# Nanobody design against a Methanocella ArnR1-like protein

The target is an ArnR1-like winged helix-turn-helix domain-containing protein from Methanocella, possibly just one domain of it: MADENVEAMVGYISGNVRRKQIVEALSRGAESIEALGKLTRIPRLSLDKMMEEMAGKNIVKKEKNVYKLTEAGEQATTVLKAMR

The starting binder is a 126-residue nanobody: QVQLQESGGGLVAAGGSLRLSCAASGNLSLIIKTGWYRQAPGKERELVASITLDGGTNYADSVKGRFTISRDNAKNTVYLAMASLKPEDTAVYYCAALQLILYGRRPGGYEEYNYWGQGTQVTVSS

Structure prediction before any mutation:
């Protein structure tokens, strides 16, 4: 179910502080790999790999050079904020 | 709808132990936080302990080191293990849960626990 997918995304994101940093940056409007790198301080090679993995899990989407949270990724981010 | 049922309360001597249980039933999707609150006569209800969907825990300073919150997902039950009980722990203990309801991309503005049990009395005699 959609809620179960969101719960799984929350677990995946919560398991790594870098994943949390990426989704926070995206939720604040960062859209380019350069902006994400500056905000997260993640080395570019690692950031590229992480963004590719998160896109494969439908947390983020990439159109040309613009990254955004998917609808499911936004829902997962909202859950993470509510858990604080 | 979520229903919460507490059990395990009772009368215990100071220094003793109790374990409270909170069994949850109904539609349990997106319960992101479960907690124990207590209210003593003449006092405000206060948070005792909470546990989040990802396993993070939080405790009131007054119970740290003595109380432990845990969860058994197979039984949909959250526990509060209480040790080294003091007369000051005497209160009605309530289980509470925060369930998010998602409206497409964003949930409604749930900031507070939205389901509560009926409470179980804990009385610690001196």

The site spans helical stretches at both ends of the target chain. The binder's CDR1 meets target Asp3, Glu7, Val79, Ala82 and Met83, its CDR2 covers Glu7, Val10, Ser14 and Met83, and its CDR3 runs from Glu74 to Ala82. Numbering is sequential along each chain, with no antibody scheme.

All structures and binding outcomes here are computer predictions, not measurements. Each trial is compared with the parent sequence, the best design up to that point. Substitutions are always in the binder.

## The three loops across the helices

Trial 1 puts asparagine in place of Arg105 in CDR3, and predicted affinity is about the same. The arginine forms a salt bridge with target Glu74, whereas the asparagine rests against Glu74 and makes a backbone hydrogen bond to Thr78. The new contacts may offset the lost charge pair. The parent keeps Arg105.

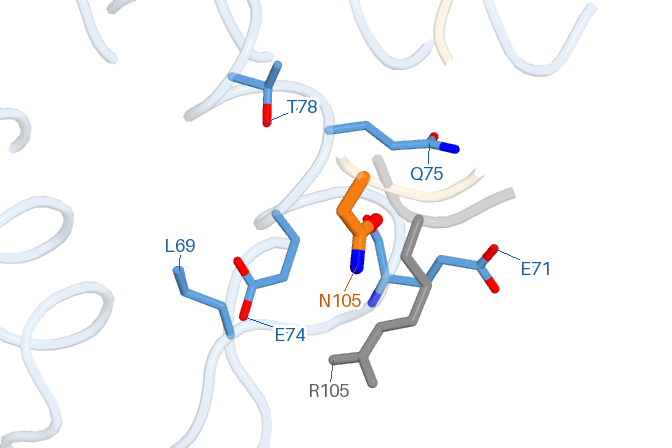
Asparagine (orange) in place of Arg105 (gray), with target residues in blue, including Glu71, Glu74 and Thr78. Only one of the repeated predictions is pictured each time, with dashes for its possible hydrogen bonds; only those that persist from model to model count as bonds in the text.

With arginine in place of Leu30 and tyrosine in place of Leu100, trial 2 comes out far behind in the prediction. In CDR1, Leu30 touches target Asp3 and makes a backbone hydrogen bond to Glu7, while Leu100 in CDR3 lies on Val79 and Ala82. The variant cannot be placed reliably on the target. Either larger side chain could crowd the interface.

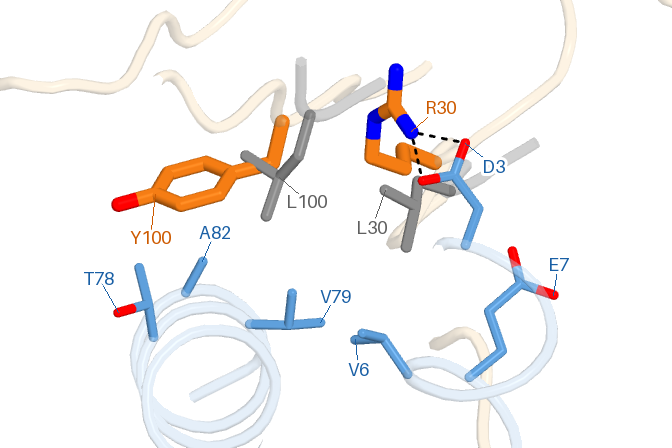
Arginine in place of Leu30 and tyrosine in place of Leu100, near target Asp3, Glu7, Val79 and Ala82.

Trial 3 tests phenylalanine in place of Leu53 in CDR2, and predicted affinity falls sharply. The leucine nestles among target Glu7, Val10 and Met83, but the variant has no dependable binding position. Both residues are hydrophobic, so the likely problem is the size and rigidity of the ring.

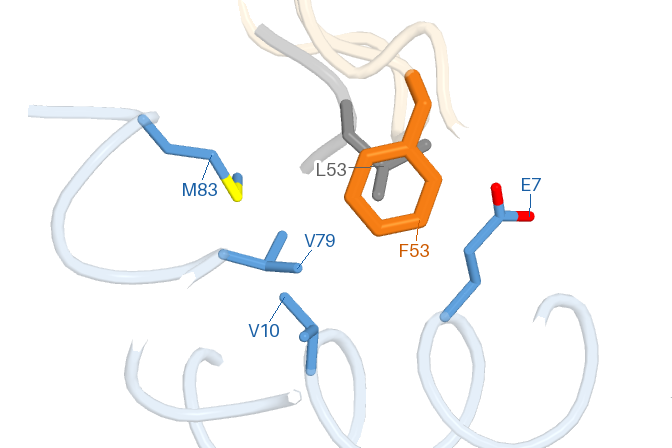
Phenylalanine in place of Leu53, beside target Glu7, Val10, Val79 and Met83.

In trial 4, glutamate in place of Leu100 and serine in place of Leu102 make the modelled interface deteriorate severely. These CDR3 leucines cover target Val79 and Ala82, and Gln75, respectively, and the arrangement without them is uncertain. A charge against nonpolar residues is probably costly, and serine offers little packing surface, though the two effects cannot be separated.

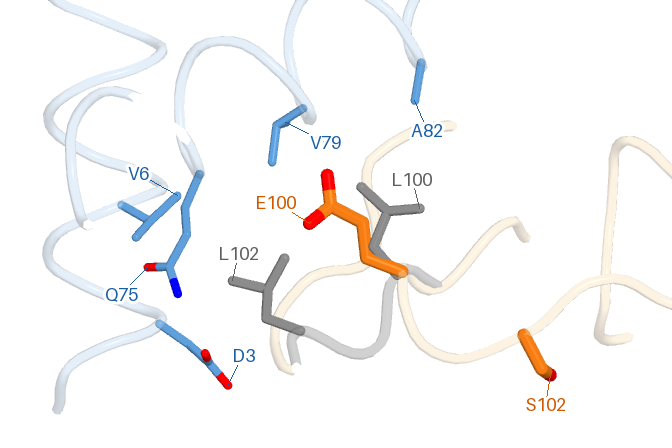
Glutamate in place of Leu100 and serine in place of Leu102, overlaid on the parent's pose near target Gln75, Val79 and Ala82.

Trial 5 combines asparagine in place of Leu30 with histidines in place of Leu53 and Asp54. Predicted affinity is much lower, and no convincing complex emerges. Both leucines give way to more polar residues, and the change also removes Asp54, which hydrogen-bonds to target Ser14 and touches Met83. Any of these losses could be responsible.

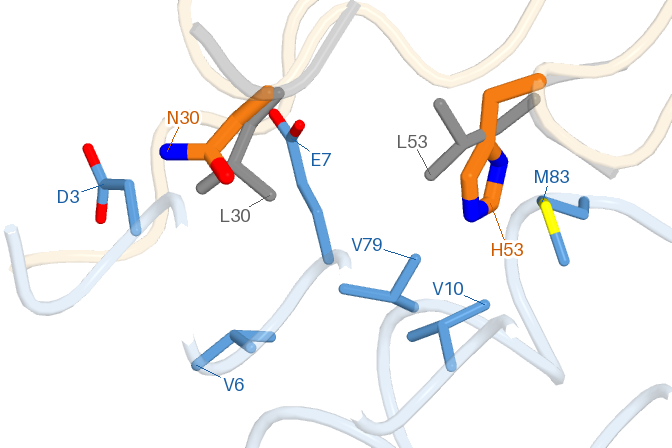
Asparagine in place of Leu30 and histidine in place of Leu53, overlaid on the parent's pose near target Asp3, Glu7, Val10 and Met83.

## The target's C-terminal end and neighbouring contacts

Trial 6 puts alanine in place of Ile32 in CDR1, and predicted affinity rises greatly. The isoleucine touches target Val79, Ala82 and Met83, and the alanine only Ala82. Elsewhere, binder Ser29 gains a hydrogen bond to Asp3, Leu30 reaches Val6, and Lys33 hydrogen-bonds to the backbone of Arg84, although Pro107 leaves Thr78. A smaller side chain seems to let the whole loop settle against the target. This variant becomes the parent sequence.

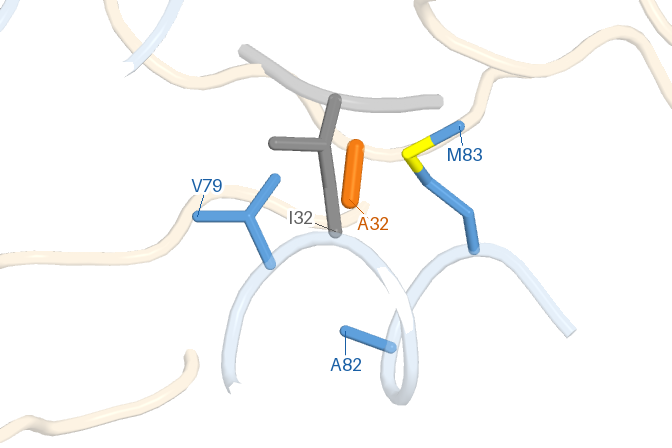
Alanine in place of Ile32, facing target Val79, Ala82 and Met83.

Trial 7 brings arginine in place of Ser29, serine in place of Thr52 and valine in place of Leu100, and the modelled interface improves. Arg29 gives up the serine's hydrogen bond to target Asp3 but lies against both Asp3 and Met1. Ser52 keeps the contact with Met83. Val100 touches only Val79, where the leucine also reaches Thr78 and Ala82. Binder Ala32 gains Met83, and Arg105 loses a backbone hydrogen bond to Glu71. Positive charge near the acidic N-terminus may help, as may reduced bulk, but neither is tested alone. All three substitutions carry forward.

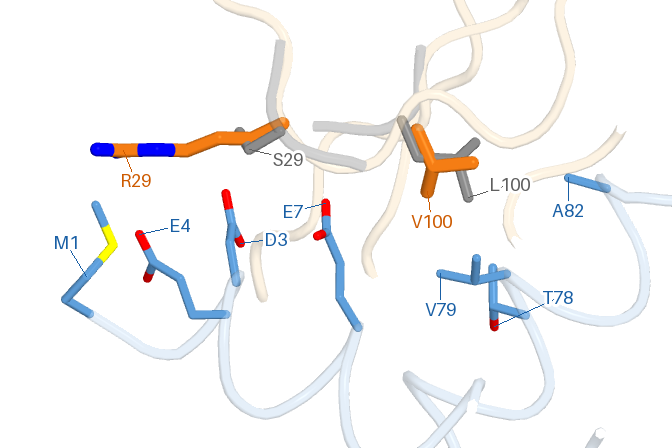
Arginine in place of Ser29 and valine in place of Leu100, with target Met1, Asp3, Thr78, Val79 and Ala82.

Leucine in place of Ala32 and glutamate in place of Lys33 leave trial 8 far behind in the prediction, without a trustworthy pose. Leucine restores bulk where the alanine fits against target Ala82 and Met83. Glutamate's side chain cannot donate a hydrogen bond to the Arg84 backbone as lysine's can. Either could explain the drop.

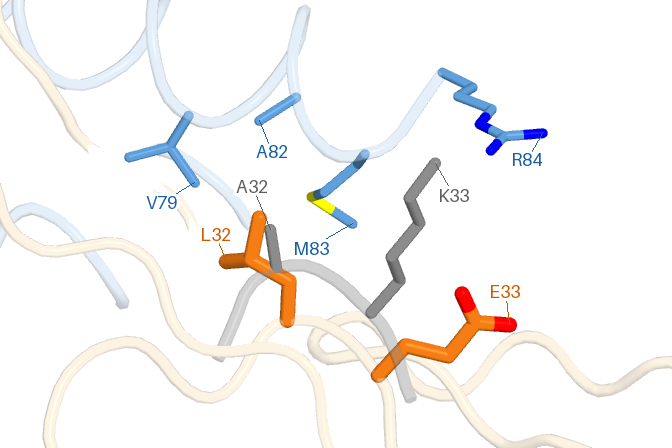
Leucine in place of Ala32 and glutamate in place of Lys33, near target Ala82, Met83 and Arg84.

For trial 9, with arginine in place of Leu30 and aspartate in place of Lys33, predicted affinity falls steeply. The parent's Leu30 lies across target Asp3, Val6 and Glu7, and its Lys33 bonds to Arg84, but the variant's placement is unresolved. Acidic neighbours do not guarantee room for an arginine, and aspartate may be repelled by the carboxylate ending the target chain.

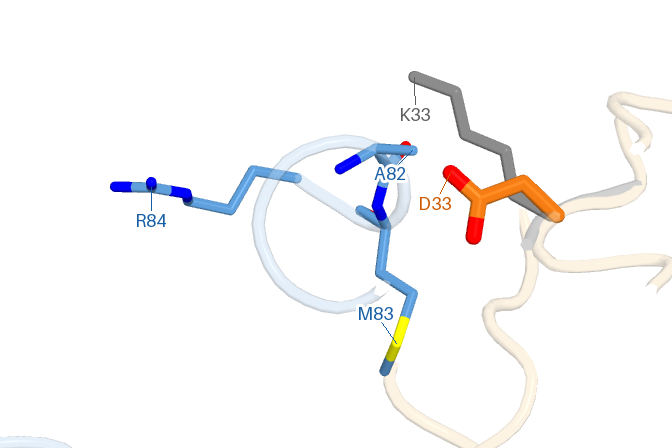
Aspartate in place of Lys33, overlaid on the parent's pose by target Ala82, Met83 and Arg84.

Trial 10 has histidine in place of Leu30 and phenylalanine in place of Ala32. The modelled interface deteriorates badly, and again no reliable complex forms. One ring replaces the leucine on target Val6, and the other replaces a lone methyl group against Ala82 and Met83. Crowding at position 32 would agree with trials 6 and 8, but the histidine may contribute.

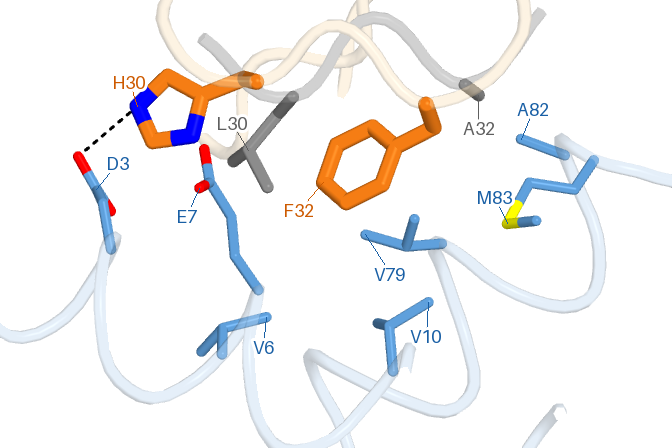
Histidine in place of Leu30 and phenylalanine in place of Ala32, among target Val6, Glu7, Ala82 and Met83.

## CDR2 and the surface around target Met83

Trial 11 pairs phenylalanine in place of Leu53 with tyrosine in place of Glu112 in CDR3, and predicted affinity is far lower. The binder shifts, with Phe53 leaving target Glu7 and Val10 for Ser14 while keeping Met83. Tyr112 packs against Ala82, which the glutamate only grazes, and hydrogen-bonds to its backbone. Binder Arg29 moves from Asp3 to Glu7, and Leu30 loses Val6 and its hydrogen bond to Glu7 while gaining Met83. Together with trial 3, this suggests that the ring does not fit the leucine's space.

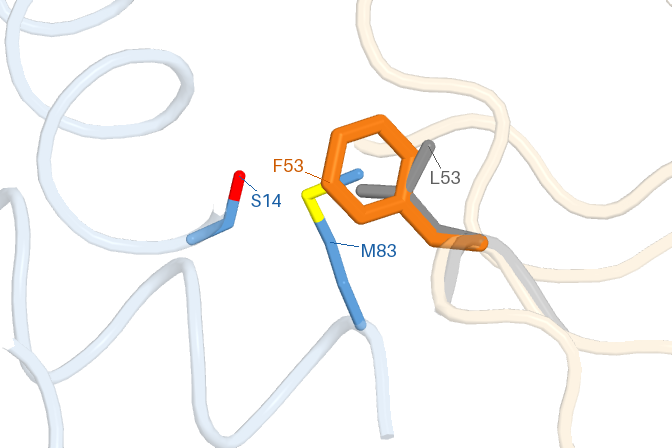
Phenylalanine in place of Leu53 near target Ser14 and Met83, with the parent overlaid on the new pose.

In trial 12, the substitutions are isoleucine in place of Lys33, threonine in place of Ser52 and methionine in place of Leu53. Predicted affinity falls a long way. Ile33 touches target Met83 but lacks the hydrogen bond to Arg84. Thr52 stays on Met83, and Met53 adds Val79 to the leucine's contacts. The missing hydrogen bond is the most visible loss, though it is not isolated.

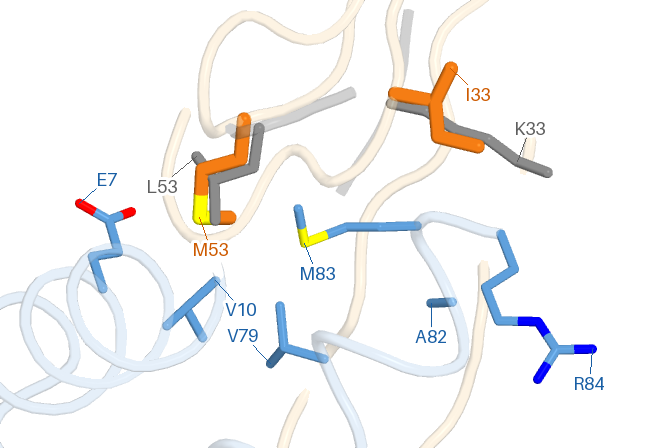
Methionine in place of Leu53 and isoleucine in place of Lys33, with target Val10, Val79, Met83 and Arg84.

With methionine in place of Leu53 and aspartate in place of Gly109, trial 13 comes out ahead in the prediction. Met53 again keeps target Glu7, Val10 and Met83 and adds Val79, while CDR3 position 109 has no stable contact before or after. Binder Arg29 gains packing on Glu4 and a salt bridge with Glu7, and Gly104 gains a backbone hydrogen bond to Gln75. Flexible methionine plausibly fills the hydrophobic space better, but the aspartate could act indirectly. Both enter the parent sequence, and the drop in trial 12 now looks more attributable to position 33 or 52.

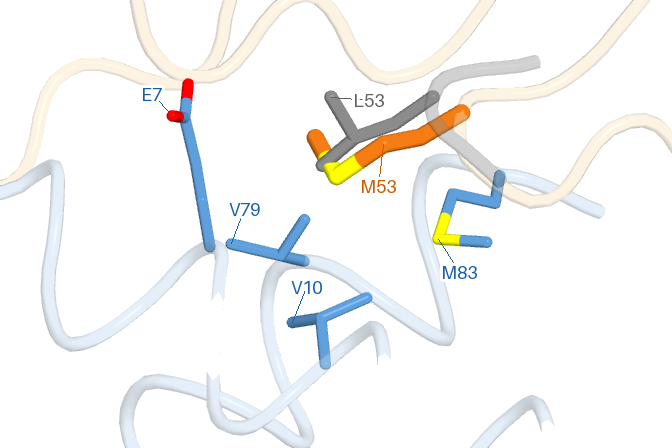
Methionine in place of Leu53, among target Glu7, Val10, Val79 and Met83.

## The rim and supporting positions

Trial 14 puts proline in place of Arg105, and predicted affinity is lower. In this parent the arginine forms a salt bridge with target Glu71, while proline makes no lasting contact. Binder Tyr110 gains Ala82, but the Asp54 bond to Ser14, the Gly104 bond to Gln75 and the Pro107 contact with Glu74 disappear. Since asparagine is tolerated in trial 1, proline's backbone constraint may matter more than the lost charge.

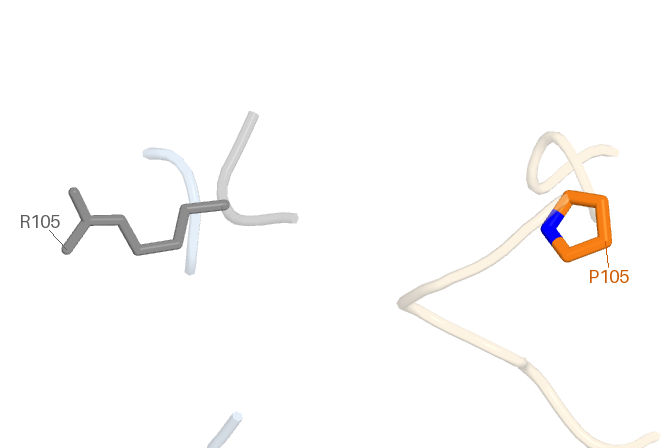
Proline in place of Arg105, with the parent overlaid on the new pose and no target residue close enough to show.

Trial 15 introduces tyrosine in place of Arg29, glutamate in place of Ser52 and arginine in place of Gly104. The modelled interface deteriorates markedly. Tyr29 trades salt bridges with target Glu4 and Glu7 for packing and hydrogen bonds to the Asp3 and Glu4 backbone. Glu52 sets a charge against Met83. Arg104 only brushes Asp3 and Glu71 and lacks the glycine's bond to Gln75. Binder Leu30 and Leu102 change partners, and Arg105 loses its salt bridge. The lost charge pairs probably matter, but no single substitution can be blamed.

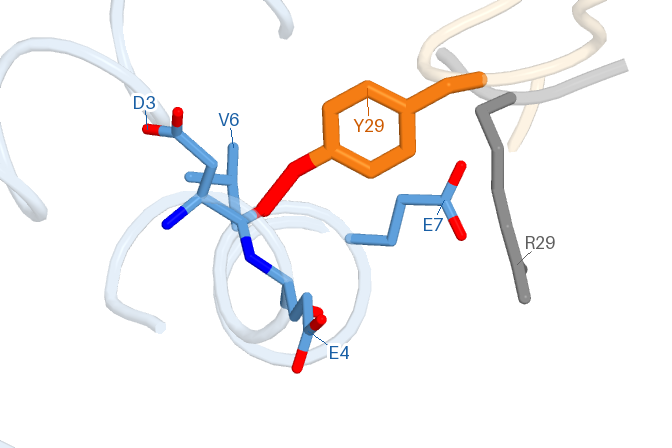
Tyrosine in place of Arg29, beside target Asp3, Glu4, Val6 and Glu7.

Predicted affinity falls in trial 16, which has glutamine in place of Thr34 in CDR1. Neither residue holds a contact with the target, yet binder Gly104, Arg105 and Pro107 lose Gln75, Glu71 and Glu74, respectively. Thr34 may help position CDR3 from within the nanobody.

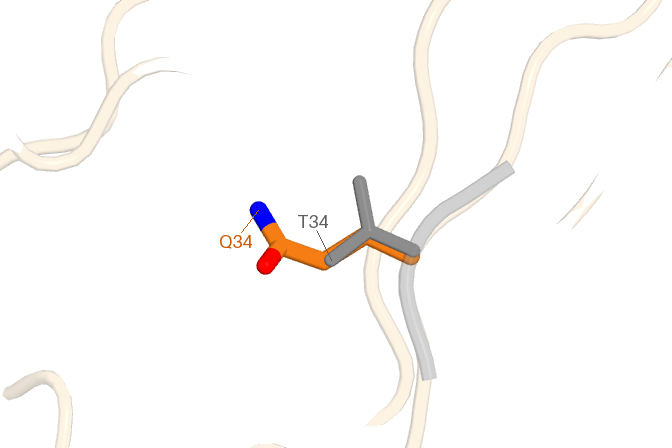
Glutamine in place of Thr34, with no target residue near enough to draw.

Trial 17, serine in place of Gly56 in CDR2, leaves predicted affinity essentially unchanged. Neither residue steadily touches the target. Binder Ser52 gains a hydrogen bond to the Met83 backbone as Asp54 loses its bond to Ser14, perhaps an even exchange. The parent keeps Gly56.

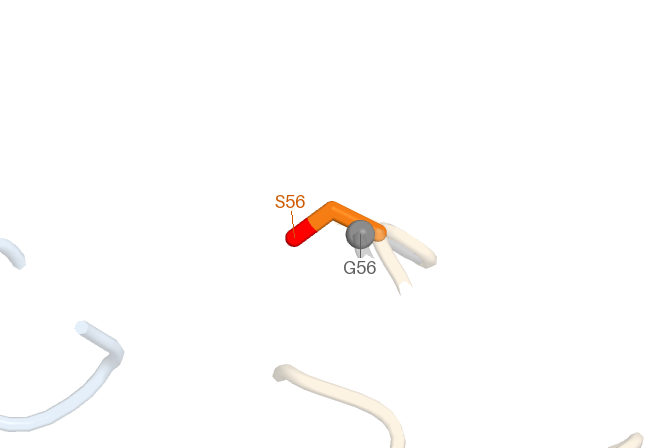
Serine in place of Gly56, with no target residue in drawing range.

## The resulting interface

The best design comes from trial 13 and carries Arg29, Ala32, Ser52, Met53, Val100 and Asp109. Its complex is modelled with confidence, and its predicted affinity is far higher than the starting binder's.

Final sequence: QVQLQESGGGLVAAGGSLRLSCAASGNLRLIAKTGWYRQAPGKERELVASISMDGGTNYADSVKGRFTISRDNAKNTVYLAMASLKPEDTAVYYCAALQVILYGRRPGDYEEYNYWGQGTQVTVSS

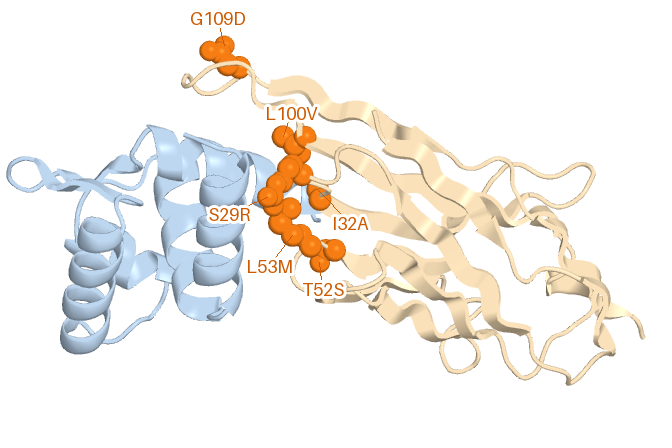
The final complex, with the target pale blue, the binder pale orange and side chains that differ from the start as orange spheres.

The predictions favor a close, nonpolar fit to target Val6, Val10, Val79, Ala82 and Met83. The clearest lesson is a small side chain at binder position 32, supported by a single substitution. Around it, the favored design has aliphatic residues at 30, 100 and 102, a flexible hydrophobic one at 53, and serine at 52.

At the edges, the predictions favor Arg29 against target Glu4 and Glu7, Lys33 at the Arg84 backbone, Asp54 by Ser14 and Gly104 by Gln75, although none is tested alone. Position 105 accepts arginine or asparagine. They argue against bulk at 32, phenylalanine at 53, proline at 105 and glutamine at 34. Less certainly, since these come only in combinations, they also disfavor polar or charged replacements for the packing leucines and acidic residues at 33.